Engineer: The target is a DNA-binding response regulator of the OmpR family, from Alphaproteobacteria: MTHALIIDDNMIFSHSVQKRLEGIGFRSFDKTWTEAQALTAADRRNPDLIVIGDDVEEGSALRAAQAITEKVPVPVLMVTADPIRAKLAIEDQGTVKGPFLLNQIEEAVKQARHVSPRSLDE

The starting minibinder is: SSAFDEEFSEEEREAIRLLFGSEKQFENLRRILEKMPDEEFSDFAEDMIRQLENLKEDYRDNPVAVALAQRLIEAFKKRRAQ

Backbone model:
Amino acid sequence: MTHALIIDDNMIFSHSVQKRLEGIGFRSFDKTWTEAQALTAADRRNPDLIVIGDDVEEGSALRAAQAITEKVPVPVLMVTADPIRAKLAIEDQGTVKGPFLLNQIEEAVKQARHVSPRSLDE
Amino acid sequence: SSAFDEEFSEEEREAIRLLFGSEKQFENLRRILEKMPDEEFSDFAEDMIRQLENLKEDYRDNPVAVALAQRLIEAFKKRRAQ
């Protein structure tokens, strides 16, 4: 079973991310709206993928993803609803890739699975 | 229909912040409960109820947070059944 952790404070966008991931085989999700919730959720169950949303505040979702990946290497994708942000490249910060538009998430996940995170066992 | 229109105590406001990150996020959730189109609502509600059950377990030692999460679960279930 493939488990995703979604870190974004927009509940509609977060749900849209979940529905896209369901279409490519993810079956279990933690949707989290704060850094603290994301850390707690990852402690409870290691994710196989982390998606961080279009958080304009520096550091909160990204900081949570970085803290989690320091303990458990997993792919991190940044996904945005904003076409302008999607055109801006984000420098590689470890395993963080993106930002991608919502309709690009399936391909982005496919490419990210060439990284060999141990949390994708099963 | 006004289950969440009341003035919240400071304890309840703290629980809201713990559960949803902010009172603004709680307000957004209330708008979803009331205004999301029916054809989208059932699927959203199913996932939201599951997430709220997880939060009840995470905050099981905080009875105010548990009670608020349970109220929301019941509201989503009620509208979903319509």
């Amino acid at each position: 079973m493939t488990h995703a952790l979604i870190i974004d404070d927009n509940m509609i966008f977060s749900h849209s991310v979940q529905k896209r991931l369901e279409g490519i085989g993810f079956r279990s999700f933690d949707k989290t709206w704060t850094e603290a919730q994301a850390l707690t959720a990852a402690d409870r169950r290691n994710p196989d993928l982390i998606v961080i949303g279009d958080d304009v505040e520096e550091g909160s979702a990204l900081r949570a993803a970085q803290a989690i990946t320091e303990k458990v290497p997993v792919p991190v994708l940044m996904v945005t609803a904003d076409p302008i942000r999607a055109k801006l490249a984000i420098e590689d910060q470890g395993t963080v890739k993106g930002p991608f538009l919502l309709n690009q998430i399936e391909e982005a996940v496919k490419q990210a699975r060439h990284v060999s995170p141990r949390s994708l066992d099963e | 229909s006004s289950a969440f229109d009341e003035e919240f105590s400071e304890e309840e406001r703290e629980a809201i912040r713990l559960l949803f990150g902010s009172e603004k996020q709680f307000e957004n959730l209330r708008r979803i409960l009331e205004k999301m189109p029916d054809e989208e609502f059932s699927d959203f509600a199913e996932d939201m109820i599951r997430q709220l059950e997880n939060l009840k377990e995470d905050y099981r030692d905080n009875p105010v947070a548990v009670a608020l999460a349970q109220r929301l679960i019941e509201a989503f279930k009620k509208r979903r059944a319509q």

Analyst: All structures and binding effects here come from computation, not from measurement.

Engineer: What does F20Y/D43P/D47N/N54L do to the binder?

Analyst: It is predicted to be very harmful, leaving no reliable bound structure. Originally, F20 rests on the target's M11 and W33, while D43 hydrogen-bonds to target H15 and forms a salt bridge with K19. Proline removes that charge and may distort helix 3, though the blame could be shared.

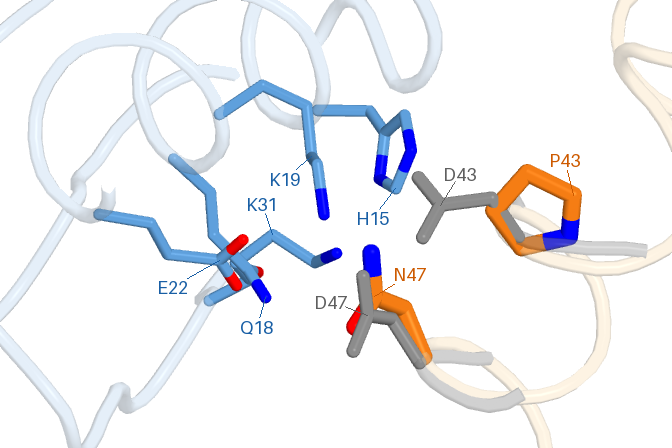
D47N and D43P are overlaid on the parent's pose near target H15, Q18 and K19, with old side chains gray, new ones orange and target residues blue. The close-ups each come from a single predicted structure, whose polar contacts are dashed; the discussion ignores those that don't recur across predictions.

Engineer: What about Q25N, in helix 2?

Analyst: The design is more likely to bind, by the model, and becomes the parent for the next trial. The shorter amide keeps the hydrogen bond to the backbone of target D9 and adds contact with M11, suggesting a snugger fit.

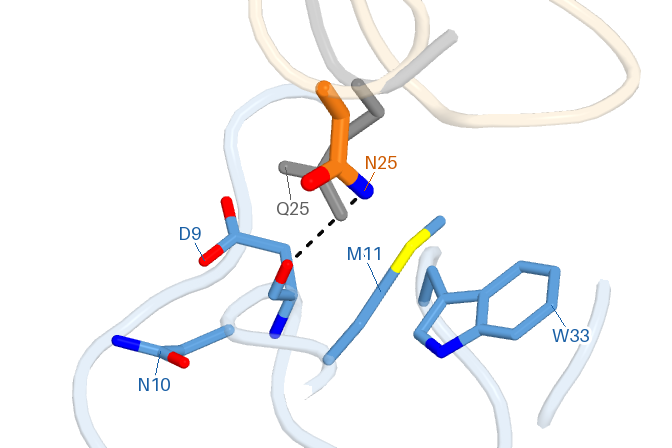
Q25N is shown with target D9, N10, M11 and W33.

Engineer: How does L19M/D47S/N54Q/D58L fare?

Analyst: It is predicted to be harmful, so the parent stays. Leucine cannot keep D58's salt bridge to target R44, and Q54 loses contact with that arginine too, a plausible cost. At target Q37, binder Y59 gains a hydrogen bond while the backbone of binder L18 loses its own.

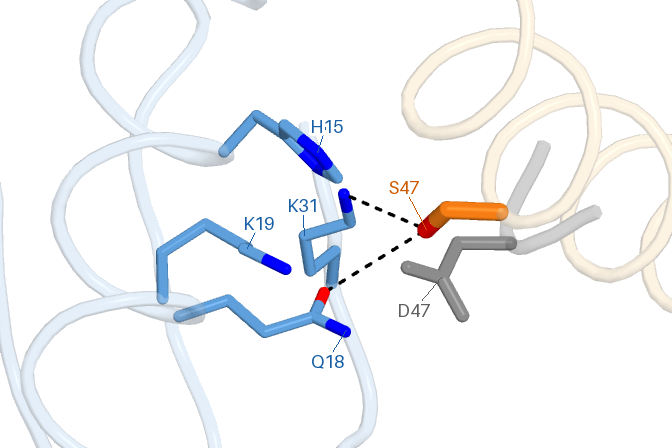
D47S appears beside target H15, Q18, K19 and K31.

Engineer: And D47S alone?

Analyst: Predicted to be harmless, but no real gain, so it is not kept. Serine gives up contact with target H15 and avoids the like charge of E22, while hydrogen-bonding to Q18 and K31. These effects may cancel, which points to the other substitutions in the previous trial.

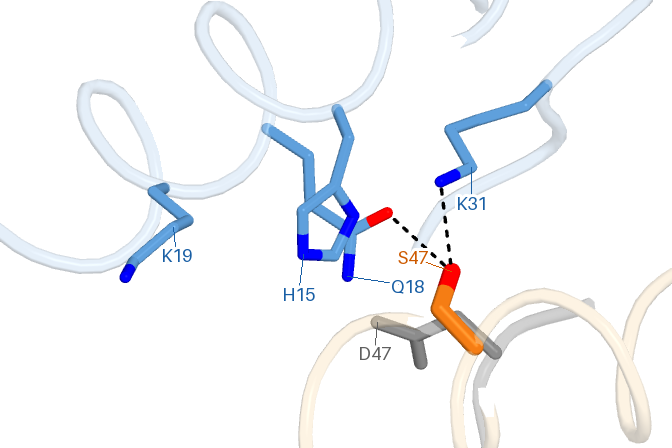
D47S alone is drawn with target H15, Q18, K19 and K31.

Engineer: What happens with Q51E, further along helix 3?

Analyst: By the model, it is far less likely to bind. The contacts don't explain this: glutamate still lies against target K31, and adds a hydrogen bond to its backbone and contact with W33. Placing a charge near target D30 might be costly.

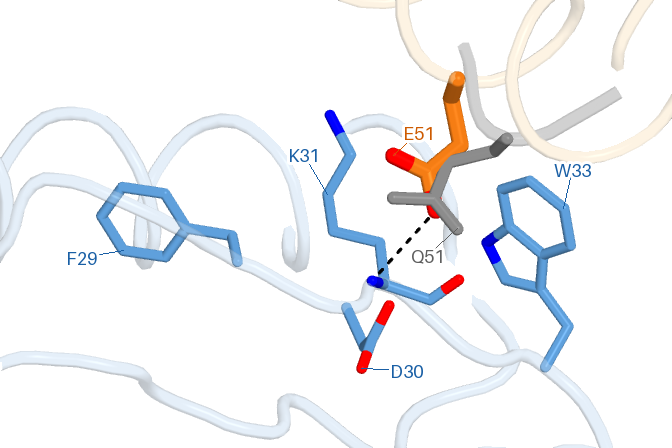
Q51E is shown among target F29, D30, K31 and W33.

Engineer: What about I32N/D47S/Q51V/L68I?

Analyst: That set is predicted to be harmful. Binder N32 still meets target I12, S47 behaves as before, and position 68 has no lasting target contact. V51 trades target K31 for W33, while binder F20 loses W33 and binder F44 gains I12. The rearrangement around the tryptophan may be responsible.

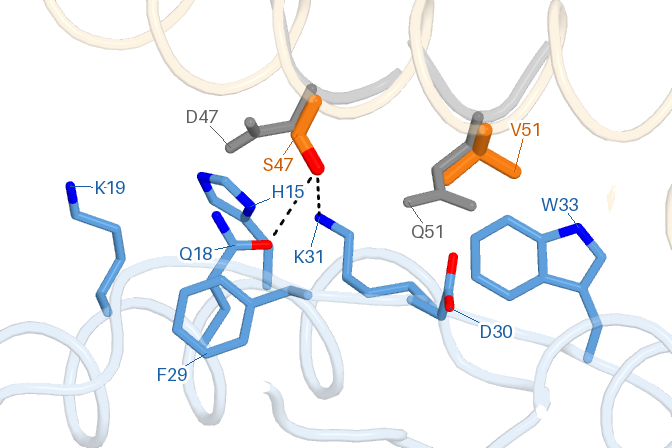
D47S and Q51V appear with target H15, Q18, K31 and W33.

Engineer: And D47E?

Analyst: It is less likely to bind, by the model. The longer acid still touches target H15 and is no longer close to E22, but it loses the hydrogen bond to Q18, which may be the cost in this parent.

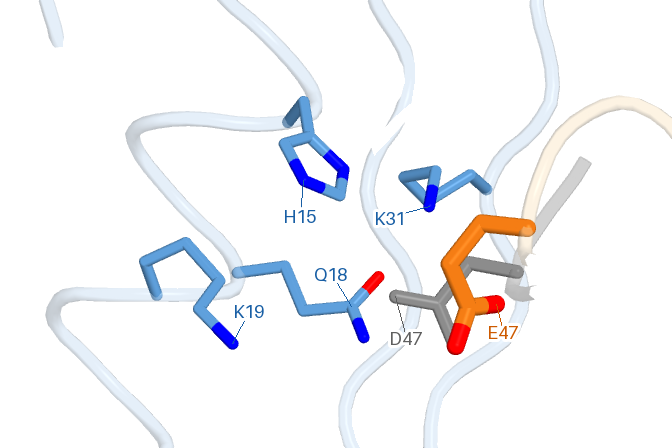
D47E is drawn beside target H15, Q18, K19 and K31.

Engineer: What does R17A/F44A do?

Analyst: It is predicted to be severely harmful, and the binder's placement becomes uncertain. Binder R17 has no stable target contact, whereas F44 lies against target H15. Losing that aromatic ring is the likelier cause, although the trial doesn't separate them.

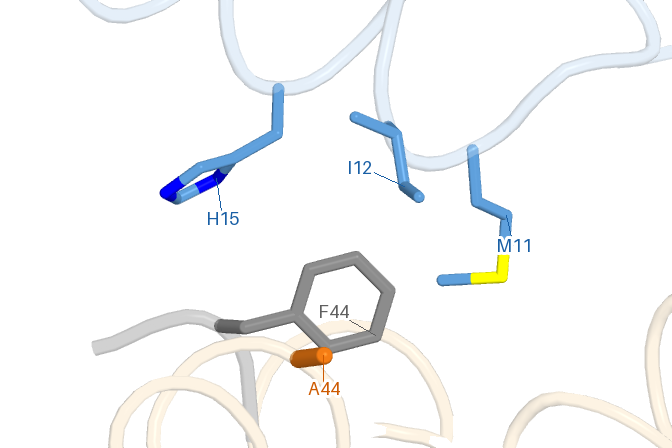
F44A is shown with target M11, I12 and H15.

Engineer: How about N54Q/L55F, both in helix 3?

Analyst: The pair is predicted to be helpful and joins Q25N in the parent. Q54 still lies against target R44, and F55 offers a broader, aromatic surface to the same target residues as leucine, W33 and Q37. Binder Y59 now touches and hydrogen-bonds to Q37, which loses its bond to the backbone of binder L18, and binder F44 reaches target I12. Fuller packing may explain the gain, but neither substitution can take sole credit.

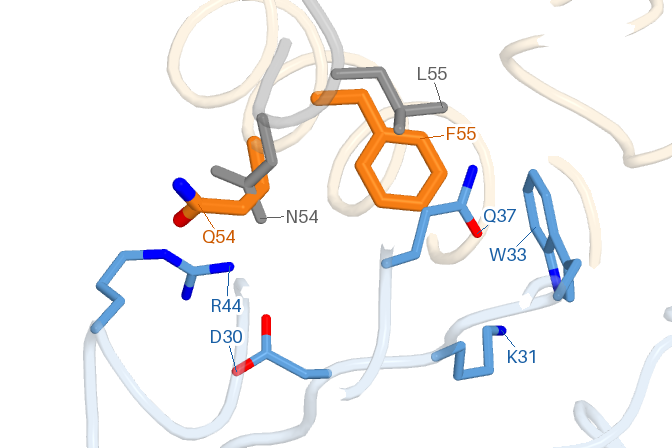
N54Q and L55F appear with target W33, Q37 and R44.

Engineer: What comes of N25H/D58N?

Analyst: Binding is far less likely, by the model, with no trustworthy complex. Neutral asparagine cannot reproduce D58's salt bridge to target R44, and histidine may be too bulky where N25 bonds to the backbone of target D9. Either could matter.

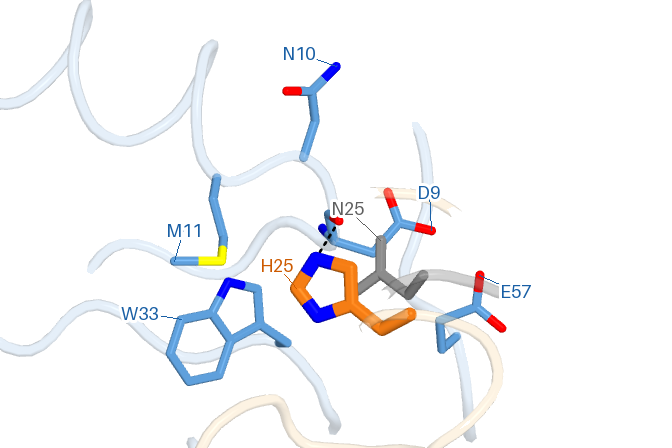
N25H is drawn near target D9, N10, M11 and W33.

Engineer: And L18E/I32S/D47E/Q51T?

Analyst: This design is more likely to bind, by the model, and becomes the parent. Binder position 18 still only grazes target T34 and Q37, and S32 keeps contact with target I12. T51 gives up target K31, including the backbone hydrogen bond, but stays on W33, which binder L52 now reaches too. Binder N25 loses its hydrogen bond to target D9. Closer packing around W33 may outweigh these losses.

Engineer: How does that square with D47E alone?

Analyst: Here glutamate keeps the hydrogen bond to target Q18, so its surroundings seem to matter. It still loses the bond to target H15 and the salt bridge to K19 that D47 makes in the preceding parent, and it remains near E22. It may simply be tolerated.

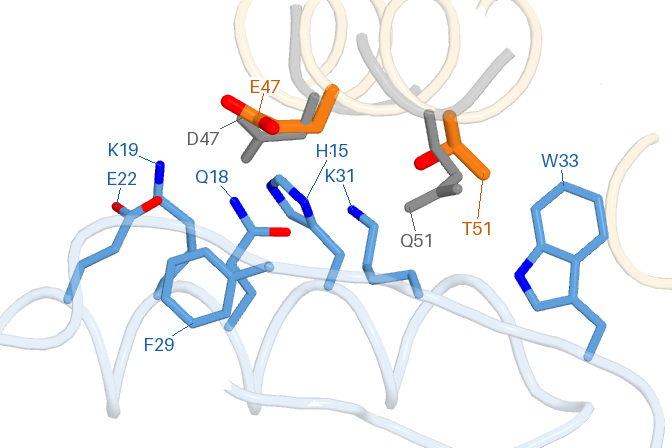
D47E and Q51T are shown with target H15, Q18, E22, K31 and W33.

Engineer: What about F20L, in helix 1?

Analyst: The predicted effect is neutral, and the parent keeps F20. Leucine covers the same target residues, M11 and W33, suggesting that this position needs hydrophobic bulk more than a ring.

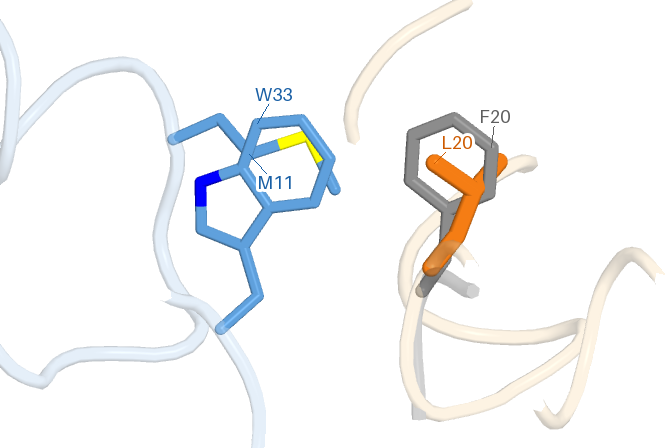
F20L appears beside target M11 and W33.

Engineer: And M36D, in a binder loop?

Analyst: It is predicted to be very harmful. Methionine only brushes target I12, and aspartate makes no lasting contact. Elsewhere, binder S32 loses I12 and binder D58 loses target T40. The effect looks indirect: M36 may support the fold that positions the helices.

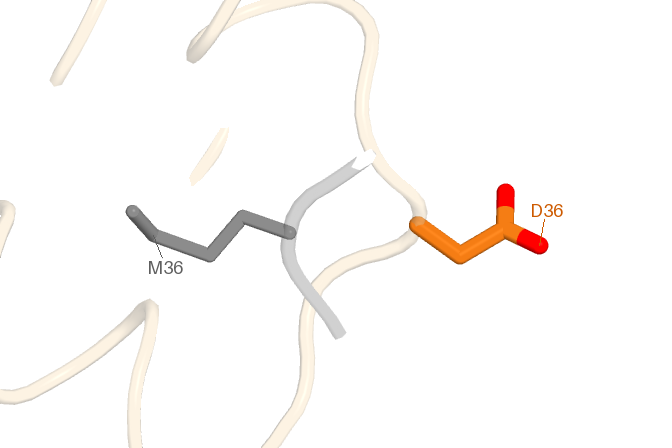
M36D is shown with the parent overlaid on the new pose and no target residue close enough to draw.

Engineer: How does L19F/L29M/E47L/F55L do?

Analyst: By the model, it is much less likely to bind, and no dependable arrangement emerges. Leucine cannot make E47's hydrogen bond to target Q18, and F55L removes the ring from target W33 and Q37. The other substitutions alter residues meeting target Q37 and M11, so the cause is unresolved.

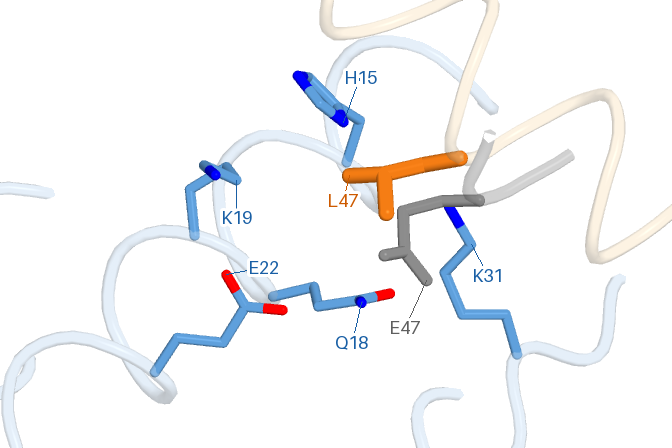
E47L is drawn with target H15, Q18, K19 and E22.

Engineer: What about L19I/N25D/E47F/M48I?

Analyst: It is predicted to be strongly harmful, with no reliable new contacts to inspect. N25D puts an acid beside target D9, E47F removes a polar partner of target Q18, and M48I puts a branched side chain where methionine meets target W33. Any of these might contribute.

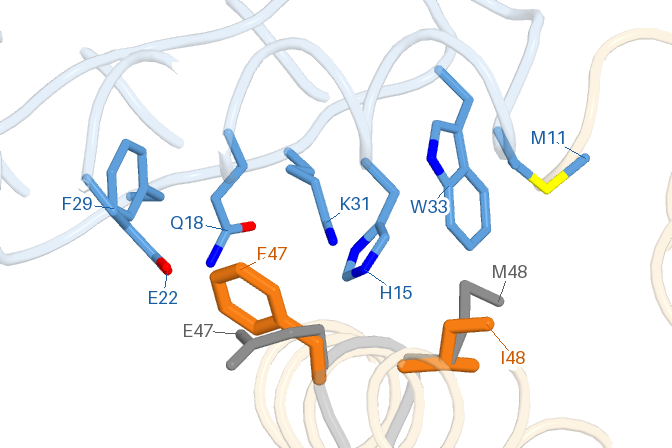
E47F and M48I are overlaid on the parent's pose near target H15, Q18 and W33.

Engineer: And L19D/N25V/M36K/Q54M?

Analyst: The model makes binding far less likely and cannot place the binder with confidence. Charges replace hydrophobic L19 and M36, possibly unsettling the fold, while the amides facing target D9 and R44 become nonpolar. Their separate effects are unknown.

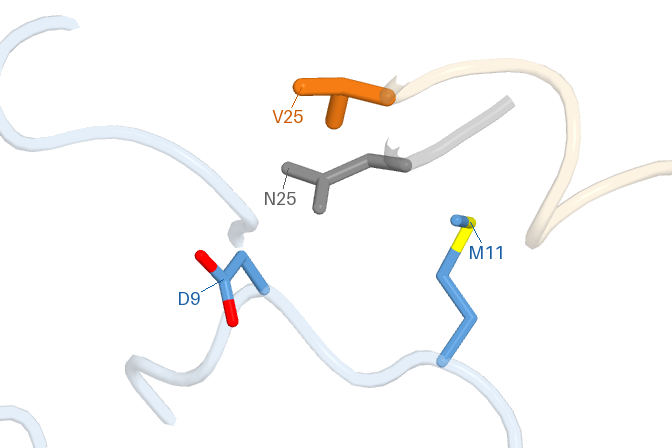
N25V is overlaid on the parent's pose beside target D9 and M11.

Engineer: Which design is best overall?

Analyst: The one carrying L18E/Q25N/I32S/D47E/Q51T/N54Q/L55F, which by the model is far more likely to bind than the start: SSAFDEEFSEEEREAIRELFGSEKNFENLRRSLEKMPDEEFSDFAEEMIRTLEQFKEDYRDNPVAVALAQRLIEAFKKRRAQ

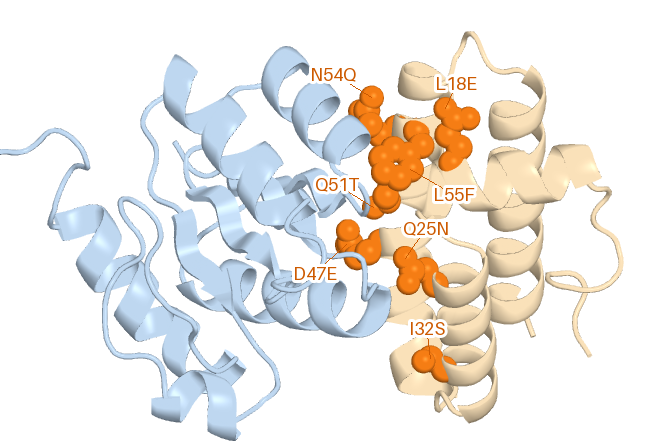
The final complex has the target in pale blue and the binder in pale orange, with side chains that differ from the start as orange spheres.

Engineer: So what does this target want from a binder?

Analyst: The predictions favor hydrophobic cover over the target's M11, I12 and W33. Binder F20, M48, T51, L52 and F55 surround the tryptophan, L29 meets M11, and F44 spans target M11, I12 and H15. Leucine serves about as well as phenylalanine at binder position 20.

Around that patch they favor polar partners: a short amide at binder 25 beside target D9, D43 for target H15 and K19, a side chain at 47 that hydrogen-bonds to target Q18, and D58 for target R44. Binder Y59 and the backbone of L19 hold target Q37.

They disfavor an acid at binder positions 36 and 51, each shown by a single substitution. Less certainly, since these changes come in combinations, they argue against proline in helix 3, trimming F44, a nonpolar residue at 47, and removing the charge of D58.